Sequence changes in a minibinder against a cupin domain-containing protein

The target is a cupin domain-containing protein from a Deltaproteobacteria bacterium.

Target sequence: MMARAWELLETLDLAPHPEGGFYRRTYLSPHTLPPECLPPGFEGSRHLASAIVYLLMGHQKSVLHRIKSDELWHFHEGSPLIVYSIDIHGNLEEQKLGSNPGLGESYQVLVPAGRWFGAMVQQRDGFSLAGCTVFPGFDFQDFELGNRESLMAMYPQHRTLIRRLTH

Starting binder sequence: MKEEEKEKLLEKLSKEFGKELKAGQSDDEEDDEKYDRAYDLASKVLVELRQRGVKLTNEELSDAFMEVFEEMYEVVKQ

This is the structural model for those sequences.
Amino acid sequence: MMARAWELLETLDLAPHPEGGFYRRTYLSPHTLPPECLPPGFEGSRHLASAIVYLLMGHQKSVLHRIKSDELWHFHEGSPLIVYSIDIHGNLEEQKLGSNPGLGESYQVLVPAGRWFGAMVQQRDGFSLAGCTVFPGFDFQDFELGNRESLMAMYPQHRTLIRRLTH
Amino acid sequence: MKEEEKEKLLEKLSKEFGKELKAGQSDDEEDDEKYDRAYDLASKVLVELRQRGVKLTNEELSDAFMEVFEEMYEVVKQ
């Protein structure tokens, strides 16, 4: 388990991500859209799309964060990854990213723009390798890490999850 | 890289990332949270070592990870 994760970190040349885990950008569209061609709320231009490869180890987490774009997760290898999101009504959605549809896993998981979301590896002694595609393309201007106190105040019904997925 | 140089770099990086552990410490942190933080930072140390061009066998990786993890876990348990 650890040997395979380390092999992937090396061969794919992955580096730490601010949300947690390790990543590398594999695609950034050369085409950009000006603000008038983007959904409301974007400041400045954005690339059409971007994609990363993302590795999360079993004792790591993707902390709650949000962006202004849809993010599509693709399962590649390892343990199922549980993707958590909180919708505009405060409802928690848990989706399993994995390779076994018979166990309720999906090869792809969509996180709609504006939701607070994070992730954990189902098998704590394992890892998950995934792809993440963001459209419009990722820009740190749109990236917001969840604040534990603010999120607990906004969603007190999810206090335990928020504590697990924040610093 | 010589073995001695690998060990010195590992020690240096462990100290640098250990400062990050102290900055993130919370008085109400549970034992599982402490374990996970130490694990996460030990993983980052080994990734940084690789990014500086150090190649380790699987056995060397396992040994280095456990050494760094134990050191960081001692810091967090304070």

Every structure here is predicted, and every binding outcome is inferred from those predictions rather than measured.

1. Y39M in helix 2 and N58V in helix 3 leave predicted affinity about the same. M39 still lies against target H59 but loses target M57, while V58 gains contact with target A3 and E7, so the effects may cancel. The starting design remains the incumbent, the parent of each variant until one outperforms it.

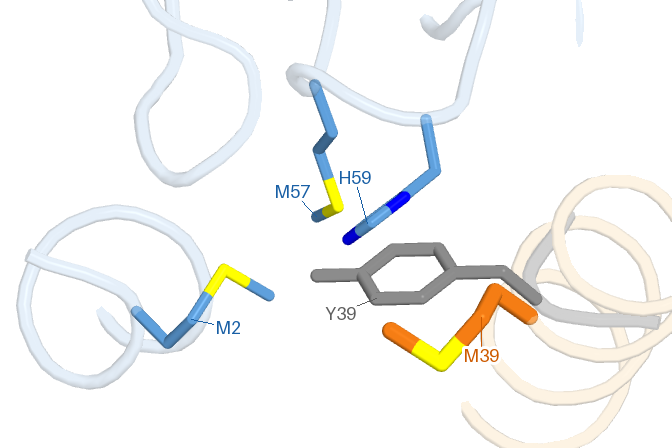
Y39M beside target M2, M57 and H59, with the old side chain gray, the new one orange and target residues blue. These views use one predicted model apiece and draw its polar contacts as dashes; the text goes by what most predictions agree on, which may be fewer bonds.

2. With Y35F and D40N in helix 2, the modelled interaction gets much weaker. Y35 rests against target H59 and D40 hydrogen-bonds to target Q60, whereas the variant cannot be placed reliably on the target. Both changes preserve shape, which suggests that the hydroxyl or the carboxylate matters.

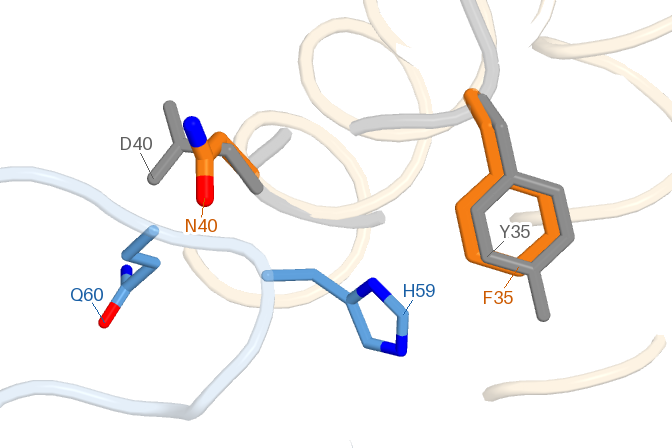
Y35F and D40N overlaid on the incumbent's pose, near target H59 and Q60.

3. The loop change D27G, together with D40E, lowers predicted affinity sharply. No dependable binding mode emerges. D27 has no stable target contact, so the longer glutamate may misplace the hydrogen bond to target Q60, although glycine could also loosen the loop.

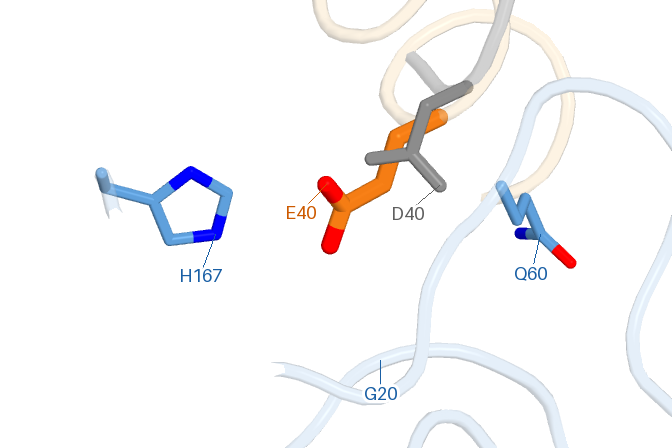
D40E near target G20, Q60 and H167.

4. Combining D36W and Q51R in helix 2 gives a variant expected to be a far weaker binder. Its placement is uncertain. D36 hydrogen-bonds to target H59 and forms a salt bridge with target R124, a charge pairing unavailable to tryptophan. Q51 only grazes target L14 and A15, but its replacement may contribute.

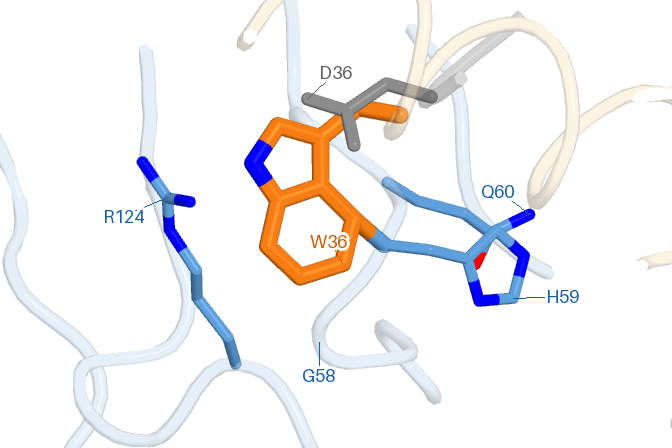
D36W among target G58, H59, Q60 and R124.

5. A variant carrying K44E and Q51R, both in helix 2, underperforms badly in silico. K44 lies against target P16 and F22, and the variant finds no convincing pose. Reversing that charge may be costly, or Q51R may be harmful both here and in variant 4.

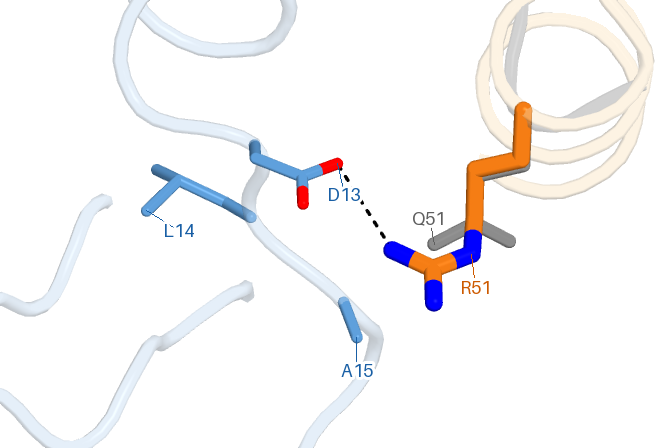
Q51R beside target D13, L14 and A15.

6. Predicted affinity is lower with D28Y in the loop and R50L in helix 2. D28 forms a salt bridge with target R163, while R50 pairs with target D13 and hydrogen-bonds to the backbone of target L9 and L14. Neutral replacements cannot keep these salt bridges, which may explain the variant's uncertain pose.

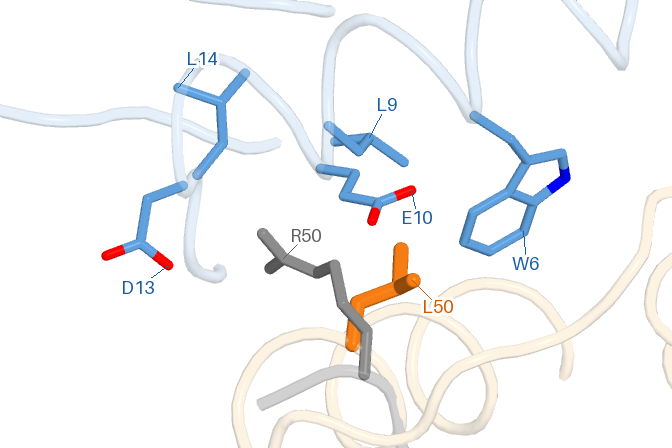
R50L overlaid on the incumbent's pose, near target L9, E10, D13 and L14.

7. E33Q, Y35W and R50T, all in helix 2, make the modelled interaction far weaker. The complex is no longer predicted reliably. Glutamine removes the charge facing target R163, tryptophan adds bulk beside target H59, and threonine lacks arginine's reach and charge toward target D13. Any of these could be responsible.

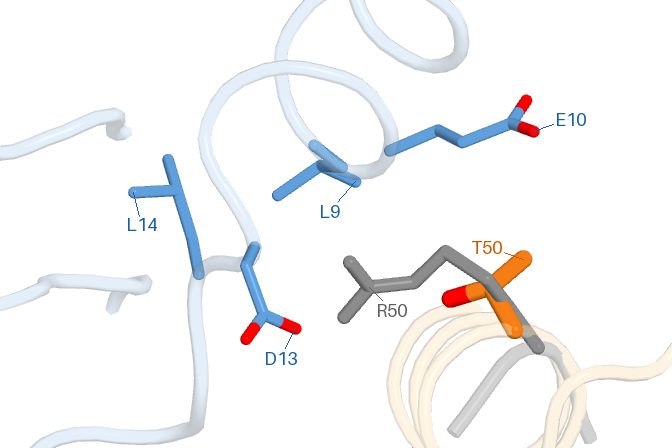
R50T superposed on the incumbent, near target L9, E10, D13 and L14.

8. With Y39H, R50I and the loop change K55L, the design is expected to be a much weaker binder. It has no well-defined pose. Histidine offers target M57 and H59 a smaller ring, and the other changes remove the positive partners of target D13 and E10, plausibly a poor match for that acidic patch.

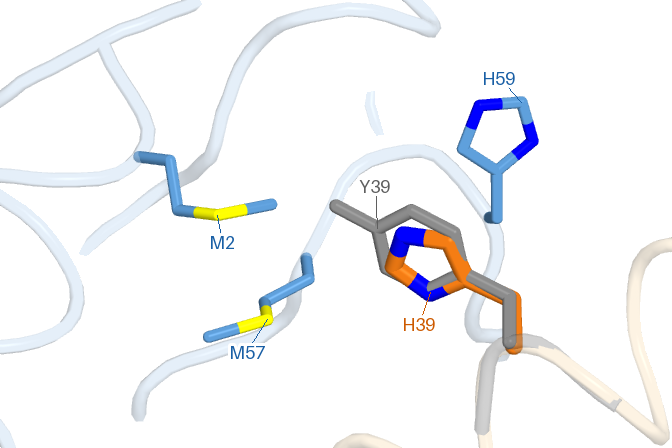
Y39H superposed on the incumbent, near target M2, M57 and H59.

9. D36Q and S43D in helix 2 yield far lower predicted affinity. The variant's position on the target is unresolved. S43 sits against target W6 and F22, an aromatic surface probably ill suited to a carboxylate, and Q36 lacks the charge that pairs with target R124.

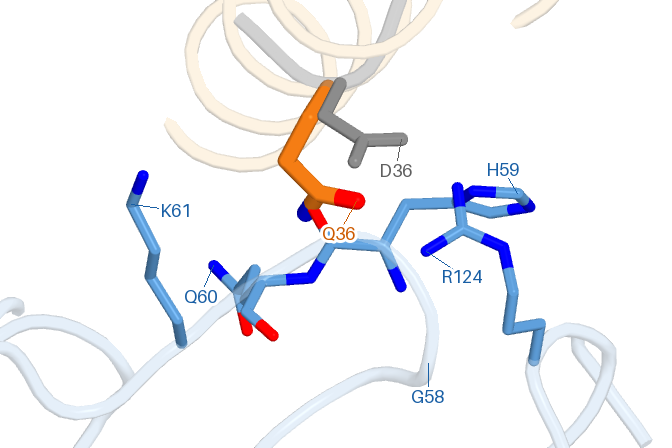
D36Q overlaid on the incumbent's pose, near target H59, Q60, K61 and R124.

10. The combination of D36Q, Y39Q and S43K strongly underperforms in silico. Again no reliable complex results. Lysine would bring a charge to target W6 and F22, and Y39Q removes the ring resting on target M57 and H59. Because D36Q recurs, the cost of charge at position 43 is not isolated.

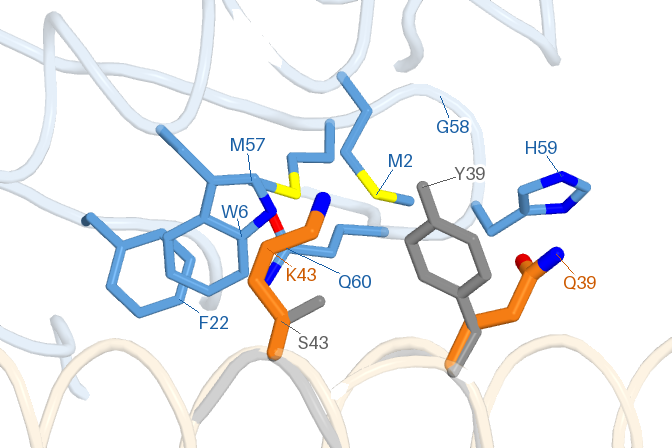
S43K and Y39Q superposed on the incumbent, near target W6, F22, M57 and H59.

11. With S43I in helix 2 and S62Q in helix 3, the modelled interaction gets stronger. I43 keeps target W6 and F22 and reaches target M57 and Q60, apparently filling a largely nonpolar site. Unlike serine, Q62 touches target M2 and hydrogen-bonds to target W6. Elsewhere, binder E33 gains a salt bridge to target R148 and binder Y39 a hydrogen bond to the target G58 backbone, while binder K55 loses its pairing with target E10. Both changes are carried forward.

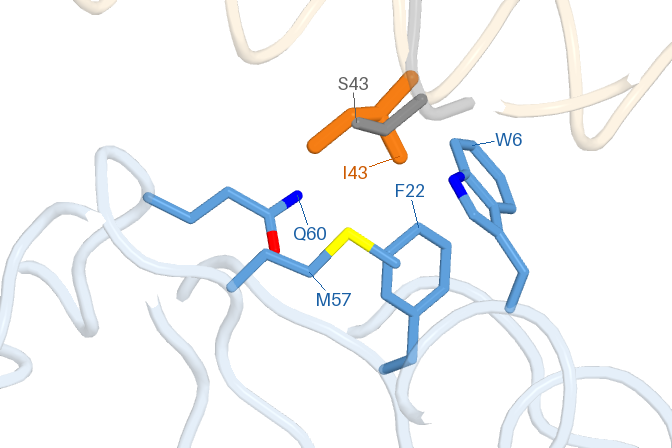
S43I among target W6, F22, M57 and Q60.

12. D28W in the loop, with N58H and L61M in helix 3, lowers predicted affinity steeply. W28 gives up the salt bridge and hydrogen bond to target R163 and merely brushes target R148. The incumbent's N58 contacts target A3, W6 and E7, of which H58 keeps only A3. M61 still meets target W6, making the other changes likelier causes.

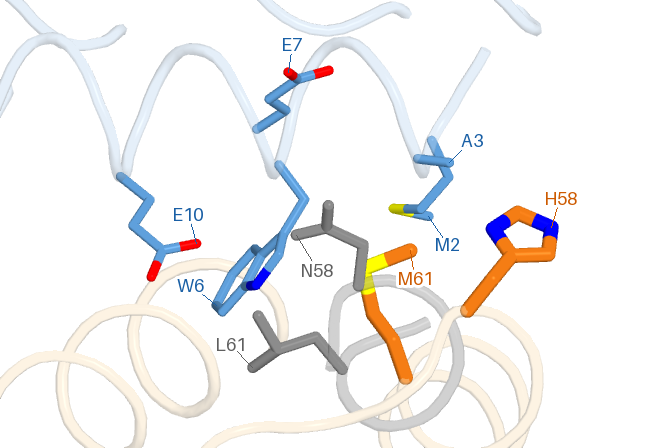
N58H and L61M near target A3, W6, E7 and E10.

13. A variant with E30D in the loop and V47Y in helix 2 outperforms the incumbent in silico. V47 touches only target F22, whereas the larger tyrosine also covers target L9, A15 and P16. Position 30 just loses a glancing contact with target R163, so broader nonpolar packing is the probable, though unisolated, explanation. This variant becomes the incumbent.

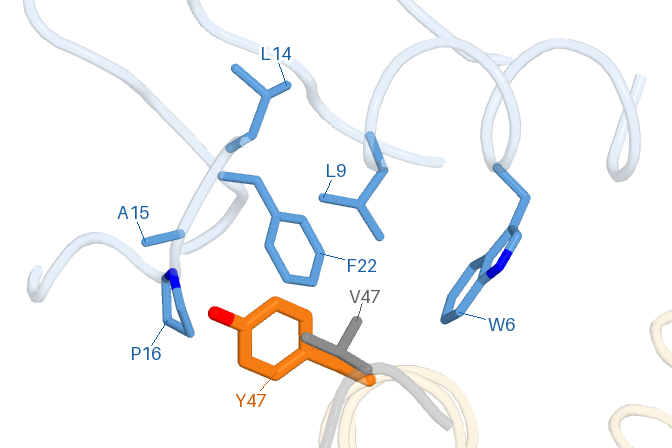
V47Y among target L9, A15, P16 and F22.

14. Predicted affinity is higher with D32E and L46I in helix 2 and L61K in helix 3. D32 scarcely reaches target R164, but the longer E32 forms salt bridges with target R124 and R164. Binder I46 and K61 both stay against target W6, and the lysine also pairs with target E10. Added charge complementarity may account for the gain, along with restored contacts from binder N58 and Q62 to target W6. All three changes are kept.

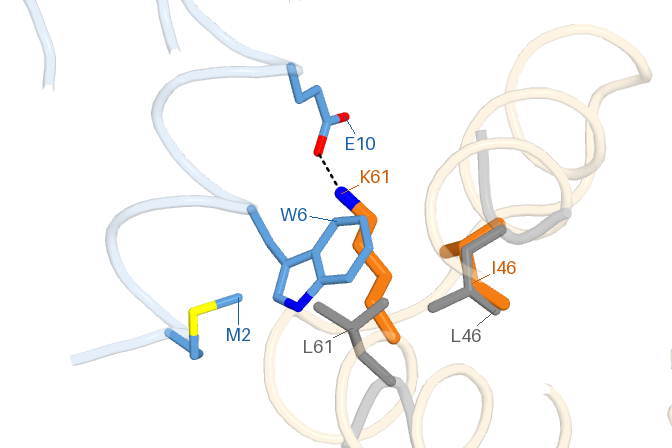
L61K and L46I near target M2, W6 and E10.

15. D30L in the loop and E59Y in helix 3 leave the modelled interaction essentially unchanged. Marginal contacts become firmer, L30 with target R163 and Y59 with target A3. However, binder D28 and E32 lose their salt bridges to target R163 and R124, respectively, perhaps offsetting that packing. The incumbent stands.

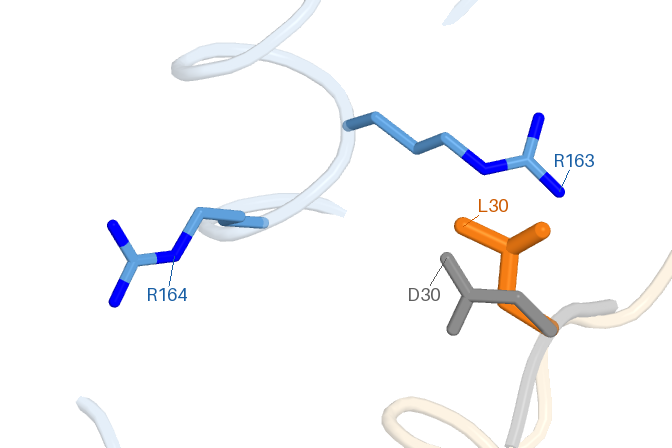
D30L beside target R163 and R164.

16. With K61Q and Q62E in helix 3, the design is expected to be a weaker binder. Q61 stays against target W6 but loses the salt bridge to target E10, and E62 leaves target M2 and W6. Binder N58 also disengages. The more negative helix probably suits this acidic stretch of the target less well.

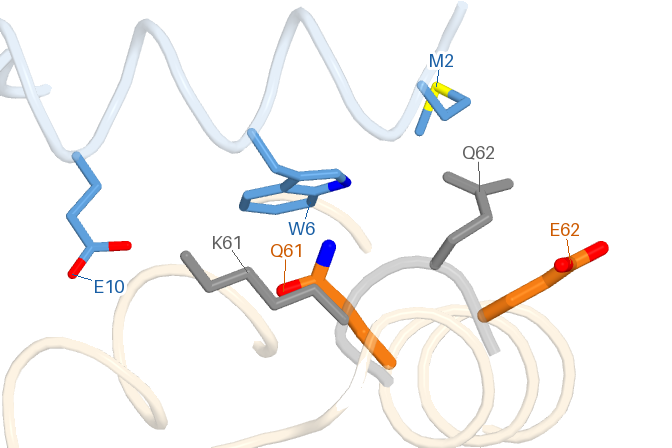
K61Q and Q62E near target M2, W6 and E10.

17. The modelled interaction gets much weaker with D40Y in helix 2 and F65L in helix 3. No trustworthy pose remains. A bulky ring replaces the aspartate bonded to target Q60, and leucine removes an aromatic partner of target W6, so either change could explain the loss.

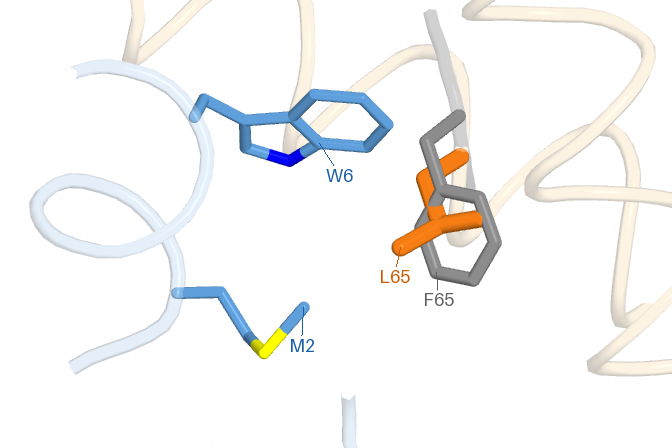
F65L beside target M2 and W6.

18. G18E in helix 1 and the loop change V54A raise predicted affinity. Neither position contacts the target consistently before or after, so the contacts do not explain the result. Both changes are kept.

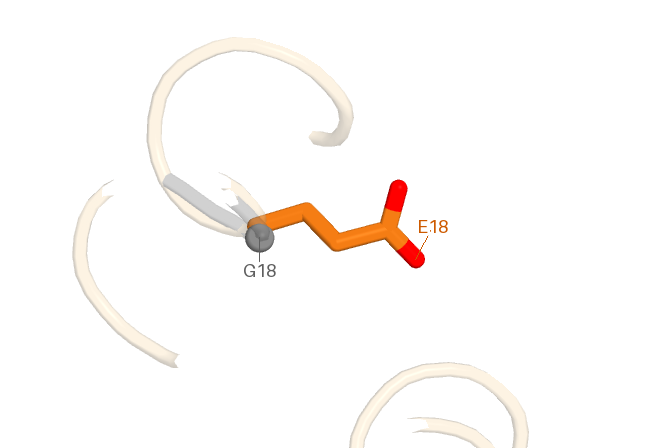
G18E, with no target residue near enough to be drawn.

Variant 18 is the best design overall and is expected to be a far stronger binder than the starting design. It carries G18E, E30D, D32E, S43I, L46I, V47Y, V54A, L61K and S62Q.

Final binder sequence: MKEEEKEKLLEKLSKEFEKELKAGQSDDEDDEEKYDRAYDLAIKVIYELRQRGAKLTNEEKQDAFMEVFEEMYEVVKQ

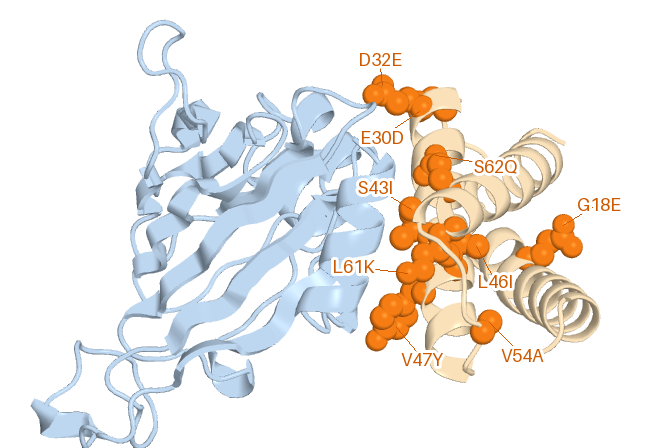
The final complex, with the target pale blue, the binder pale orange and side chains that differ from the start as orange spheres.

The predictions favor a binder that covers the nonpolar surface around target W6 and F22. In the binder, this calls for branched aliphatic side chains at 43 and 46 and aromatic rings at 47 and 65, with Q62 hydrogen-bonding to target W6 and N58 lying alongside it. The target loop from G58 to Q60 is met by binder Y35 and Y39 and by hydrogen bonds from binder D36 and D40.

Around this core, the predictions favor complementary charges. Acidic binder residues at 28, 32 and 33 engage target R124, R148, R163 and R164, and binder D36 pairs with target K61. The binder's own R50 and K61 present long, basic side chains to target E10.

They disfavor a charge at binder position 43, replacement of binder D36, D40 or R50, and the exchange of salt bridges for hydrophobic bulk. Every variant combines several changes, so each of these preferences remains an inference.